A nanobody against a type I restriction enzyme R protein domain

This site poses a problem of mixed chemistry: a binder must cover exposed hydrophobic side chains while satisfying the charges and backbone groups among them, mostly on loops. The target is a type I restriction enzyme R protein N-terminal domain-containing protein from the Bacteroidota/Chlorobiota group. All structures and outcomes here are model predictions, untested by experiment.

Target: MITFETMQELNFPPYAFRLKSSENKPLIFDPIRKKFVVLTPEEWVRQHVVKHLLSVYKYPLSLINVEKELKINNTSKRYDGVIFNPDGSIFLIIECKAPKVKITQETFDQIARYNLAVKAEYLMVTNGLNHYYCQMDYEAKKYIFLRDIPVYSL

Starting nanobody: QVQLQESGGGLVQAGGSLRLSCAASGSISSAILVGWYRQAPGKEREQVAGISRSGRTLYADSVKGRFTISRDNDTVYLQMNSLKPEDTAVYYCAALFRYLKNGGELYLYWGQGTQVTVSS

The predicted pose of the binder on its target:
């Protein structure tokens, strides 16, 4: 007997998605990568973030990257989302978690510390239910929590 | 396993109305998203309307003001008014669920589809 879990509705406005099934897997269209990808709880969150960036924050699609590998010094890391400034510097790094993953202060500090080398202006961490934002200060090696990130201007 | 069955499609003249129903073999109350998609020949399947568990609705721009989605526990409805030839398509009911086991994998169920044909 298959039983379903009552999953909390994500804390986003409702968005339309292109969905399909392929070989027993649900797929969701990713407008950034321009392909269908396997739909997981984390991908559900990521695709809501993408729609939210486009609609509420007004970021151009061309500046948004998903599942982007960045090489930092002698290491590389794949990020759930990367938004660039027009000059090619990193404006925002996004980390997405599945909704049941709790984001604690300790978890956020760990993510923020790990990202000090990236030199992004802003960091966002979300599980789709709770959204956390900060501005990075690389000289002081610390960060300041924000209520929100800037809307795209220009 | 959930099975979805659409009904209410058919042939109607432009300006007319149809009401689609989607009956579920199990409860859809736990679905993350329940909605209607449509697919015209040679085109990709597109979302027409959706309704969340909390009752929030969304509509494609092409149907806003003409279509209304609603549901009860076991049935999802799509009231289609002021139909246009451009609305001609196969309409599919869809429901997205999360299973309790296996780390909460997502499953997407589709109905078989019901044909809506709007003559000019």

Numbering is sequential along each chain, not by an antibody scheme. Each candidate alters the nanobody and is compared with the parent sequence, the best design so far.

Q: What does R56K/L100Y do?

A: Predicted binding is about the same, so the parent sequence stays. In CDR2, Lys56 keeps arginine's salt bridge to target Glu9 but loses its hydrogen bond to the target's Phe12 backbone. In CDR3, Tyr100 still touches target Thr3 and Glu5, without leucine's Phe4 contact or backbone bond to Thr3. The lost contacts appear dispensable here.

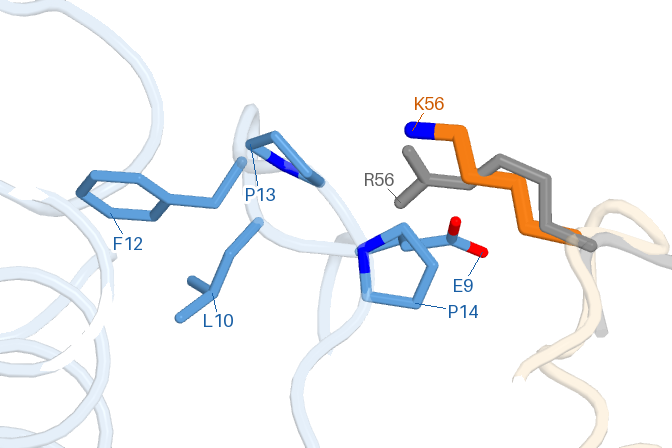
R56K near target Glu9 and Phe12, with the old side chain gray, the new one orange and target residues blue. These views use one predicted model apiece and draw its polar contacts as dashes; the text goes by what most predictions agree on, which may be fewer bonds.

Q: How does R56I/L106I fare?

A: It is predicted to diminish binding and is dropped. Ile56 rests against target Pro14 but cannot pair with Glu9, a plausible cost. In CDR3, Ile106 keeps target Leu39 and Pro41 while trading Thr40 for Trp44. The binder also loses Arg98's salt bridge to target Glu5, so the cause is uncertain.

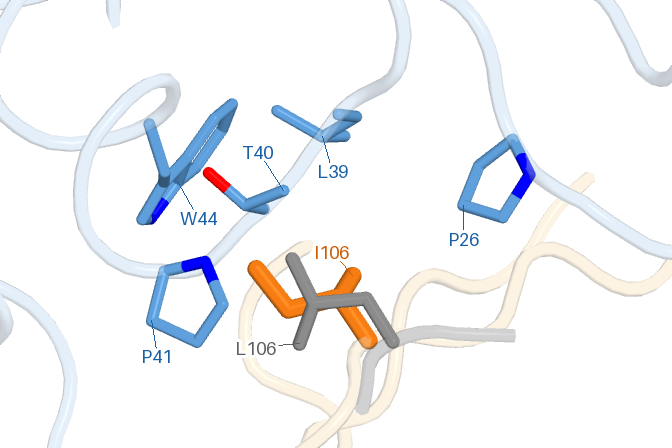
L106I beside target Leu39, Thr40, Pro41 and Trp44.

Q: What happens with L108R/Y109W?

A: Predicted binding falls sharply, and the pair is discarded. In the parent sequence's CDR3, Leu108 lies against target Leu19, Lys20 and Pro26, and Tyr109 against target Phe4. The candidate has no reliable modelled placement. Charge near Lys20 or a bulkier ring could be responsible.

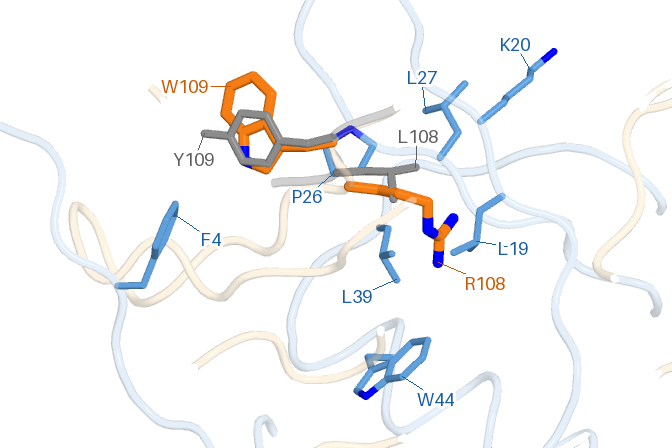
L108R/Y109W overlaid on the parent's pose, near target Phe4, Leu19, Lys20 and Pro26.

Q: And S52T/Y99K?

A: This candidate is predicted to boost binding and becomes the parent sequence. In CDR2, Thr52 keeps serine's hydrogen bond to target Glu9 and adds packing, plausibly through its methyl group. In CDR3, Tyr99 covered target Ile2 and Phe4; Lys99 only grazes that stretch, and binder Tyr107 takes up both contacts. Either change could supply the gain.

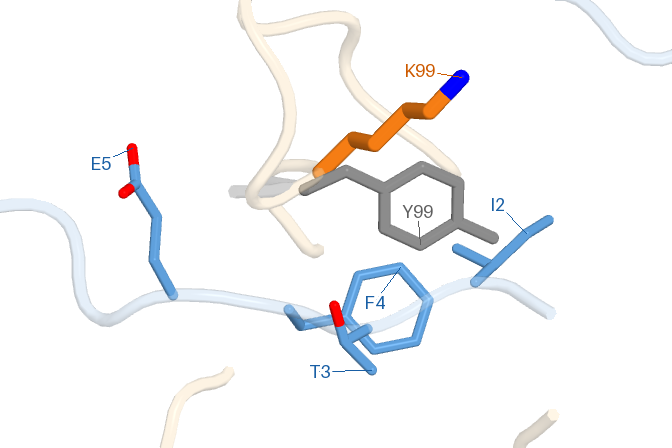
Y99K beside target Ile2, Thr3, Phe4 and Glu5.

Q: What comes of I32L/R98E?

A: Predicted binding barely moves, and neither change is kept. In CDR1, Leu32 retains target Met7 but loses Trp44. Glu98 preserves the backbone bond to target Glu5, while replacing arginine's salt bridge with like-charge proximity. Arginine itself sat near the positive target Lys100, so perhaps neither charge suits this spot well.

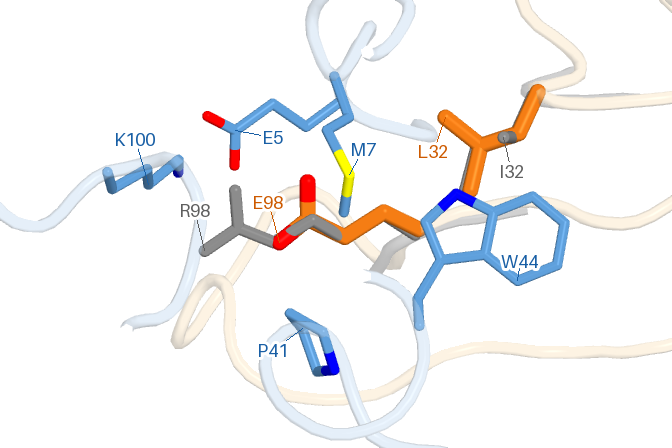
R98E and I32L among target Glu5, Met7, Trp44 and Lys100.

Q: How does S30N/L106F compare?

A: It is predicted to bind about equally, leaving the parent sequence in place. CDR1's Ser30 hardly reaches the target, whereas Asn30 hydrogen-bonds to target Thr6. Phe106 extends leucine's contacts to target Met7, Pro26 and Trp44. These additions bring no evident benefit.

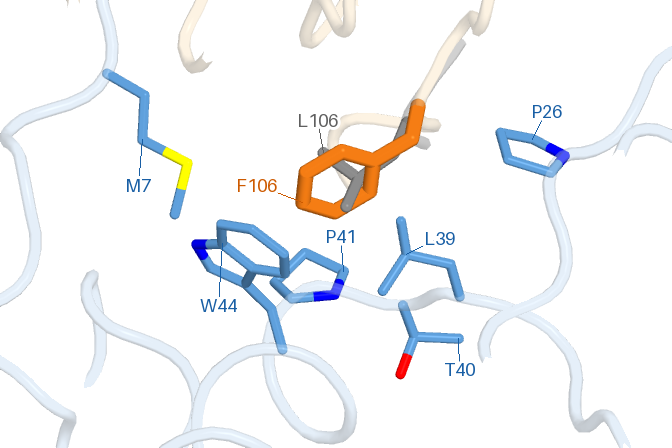
L106F among target Met7, Pro26, Leu39, Pro41 and Trp44.

Q: What is the effect of R98F/L100T?

A: The pair is predicted to boost binding and is carried forward as the parent sequence. Phe98 gives up the salt bridge but keeps the backbone bond to target Glu5, lies against Met7 and Pro41, and removes the charge near target Lys100. Thr100 exchanges leucine's contacts with target Thr3 and Phe4 for hydrogen bonds to Glu5. Binder Gly103 also gains a bond to target Lys100. The changes may be complementary, one covering nonpolar surface while the other satisfies the acid.

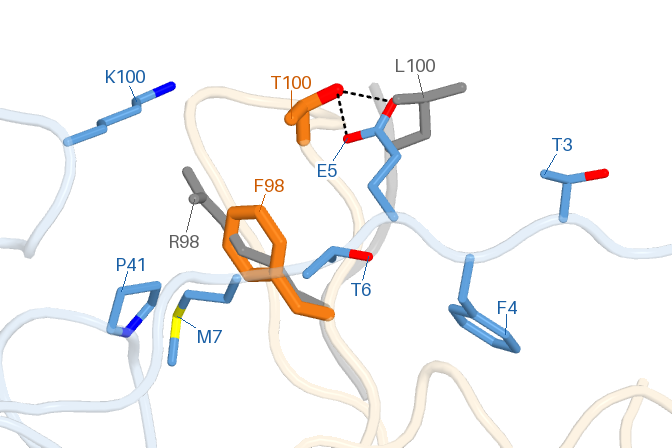
R98F/L100T near target Glu5, Met7, Pro41 and Lys100.

Q: Where does L106F/Y107K lead?

A: Predicted binding stays level, so neither is adopted. Phe106 again reaches target Met7 and Pro26. Lys107 touches target Phe4 as tyrosine did, suggesting that this contact needs no ring.

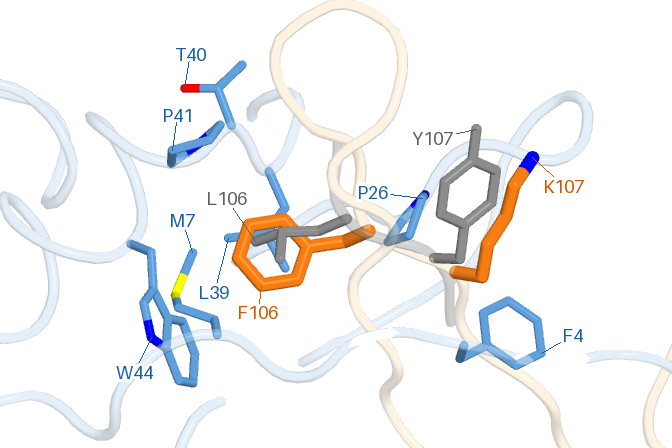
L106F/Y107K with target Phe4, Met7, Pro26 and Trp44.

Q: What about S54G/G104D?

A: This candidate is predicted to diminish binding and is set aside. In CDR2, Gly54 loses serine's side-chain hydrogen bond to target Glu9 but keeps the backbone one. In CDR3, Asp104 presses against target Pro41, which glycine only brushed. A carboxylate on that nonpolar ring may be costly, though both changes could contribute.

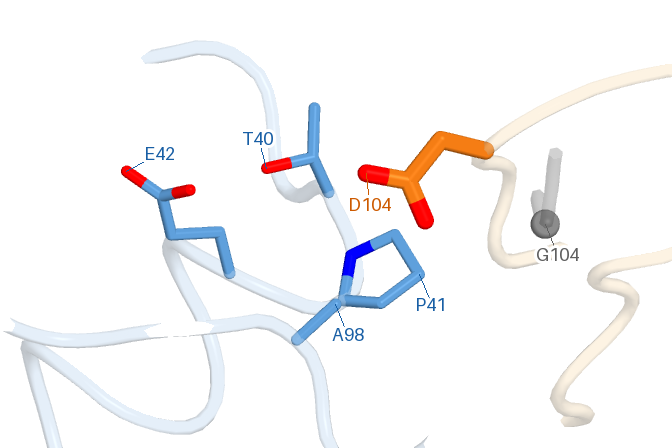
G104D beside target Thr40, Pro41 and Glu42.

Q: What does L58F/L106F do?

A: No real shift in binding is predicted, and the parent sequence stands. In CDR2, Phe58 covers target Pro14, Tyr15 and Ala16 just as leucine did, while Phe106 adds target Met7. Leucine seems large enough at both positions.

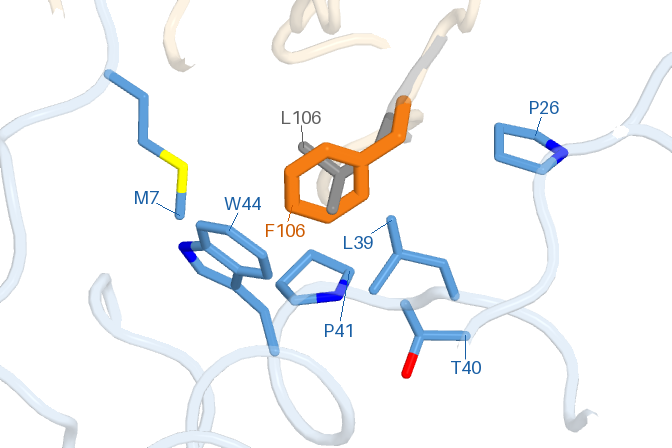
L106F against target Met7, Leu39, Pro41 and Trp44.

Q: How does F97R/L106Y turn out?

A: Predicted binding is much as before, so it is not retained. In CDR3, Arg97 abandons phenylalanine's contact with target Phe4, which binder Phe98 picks up while losing its backbone bond to Glu5. Tyr106 keeps leucine's contacts and hydrogen-bonds to target Gln8. Gains and losses may cancel.

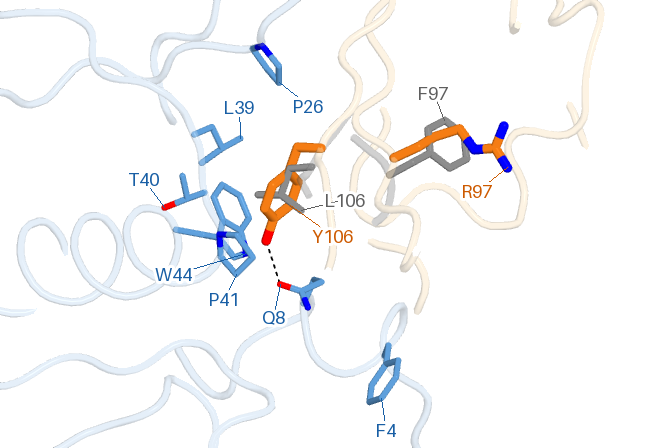
L106Y and F97R near target Phe4, Gln8, Pro41 and Trp44.

Q: And L106I/Y109F?

A: The parent sequence remains, with predicted binding essentially unchanged. Ile106 meets the same target residues as leucine, and Phe109 keeps target Phe4 without tyrosine's hydroxyl. Tolerance of Ile106 here points toward R56I as the problem in their earlier pairing.

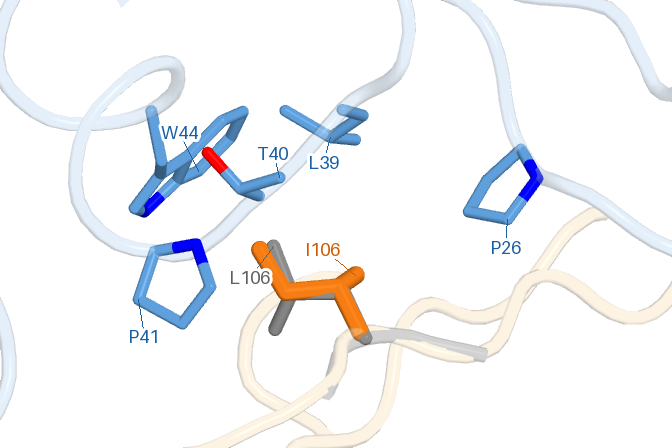
L106I next to target Leu39, Thr40, Pro41 and Trp44.

Q: What happens with S54G/L106F?

A: Binding is predicted to hold steady, and neither change is taken up. Gly54 again keeps only its backbone bond to target Glu9, and Phe106 adds target Met7 and Pro26. Since Phe106 has shown no benefit elsewhere, Ser54's hydroxyl looks expendable, making G104D the likelier source of the earlier decline.

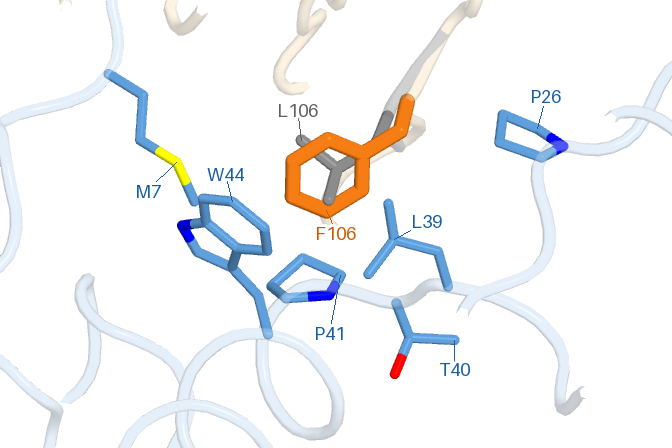
L106F alongside target Met7, Pro26, Leu39 and Trp44.

Q: How does L58D/L106D fare?

A: It is predicted to diminish binding greatly and is dropped. Leu58 covered target Pro14 through Ala16, and Leu106 covered target Leu39 through Pro41 plus Trp44. The candidate yields no trustworthy arrangement to inspect. Burying acids on these nonpolar patches is probably costly, though their separate effects are unknown.

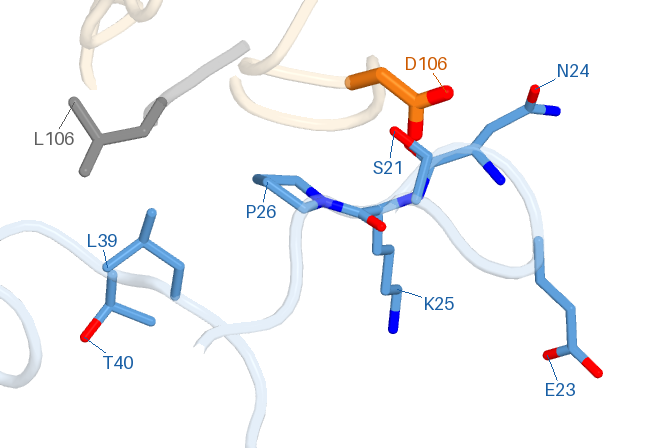
L106D overlaid on the parent's pose, near target Lys25, Pro26, Leu39 and Thr40.

Q: What is the effect of S30D/R56Y?

A: A large loss of binding is predicted, so the parent sequence stays. Asp30 hydrogen-bonds to target Thr6, as the tolerated asparagine did. Tyr56 keeps target Pro14 but loses arginine's salt bridge to Glu9 and its bonds to the Leu10 and Phe12 backbone. The results with lysine and isoleucine also suggest that positive charge matters here, although the new acid may contribute.

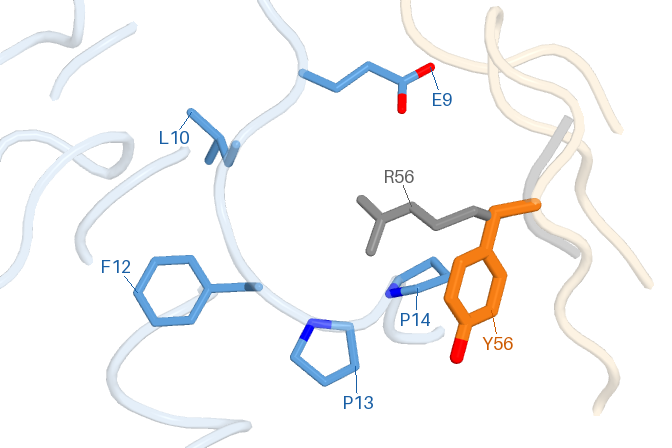
R56Y beside target Glu9, Leu10, Phe12 and Pro14.

The best design carries S52T/R98F/Y99K/L100T. It is predicted to bind far better than the starting nanobody, with a confidently modelled interface.

Final nanobody: QVQLQESGGGLVQAGGSLRLSCAASGSISSAILVGWYRQAPGKEREQVAGITRSGRTLYADSVKGRFTISRDNDTVYLQMNSLKPEDTAVYYCAALFFKTKNGGELYLYWGQGTQVTVSS

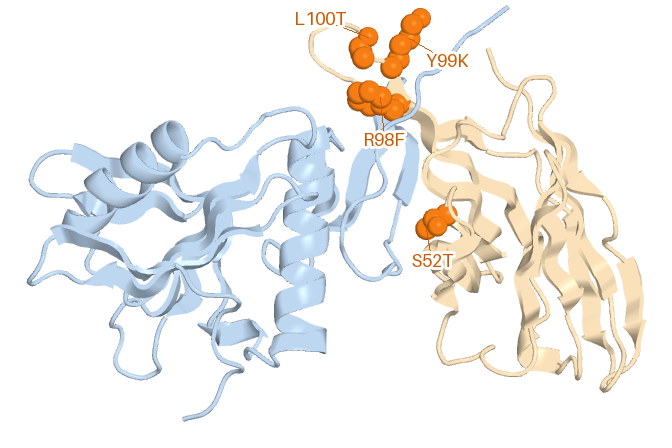
The final complex, target pale blue and binder pale orange, with side chains that differ from the start as orange spheres.

For this target, the predictions favor a positive side chain at binder position 56 and a small hydroxyl residue at 52, both facing target Glu9. They favor binder Phe98 with Thr100, covering target Met7 and Pro41 while hydrogen-bonding to Glu5. Leucines at binder positions 58, 106 and 108 suit the patches around target Pro14, Trp44 and Leu19, respectively; larger rings at 58 and 106 add no clear benefit. Target Phe4 is shared among several binder residues and accepts varied partners.

The unchanged framework also contributes, with untested importance: binder Tyr37 and Gln47 bond to the target's Phe17 backbone, and binder Glu44 pairs with target Arg18. Judging from paired changes, the predictions argue against uncharged residues at binder position 56, acids at 58, 104 or 106, and Arg108 combined with Trp109.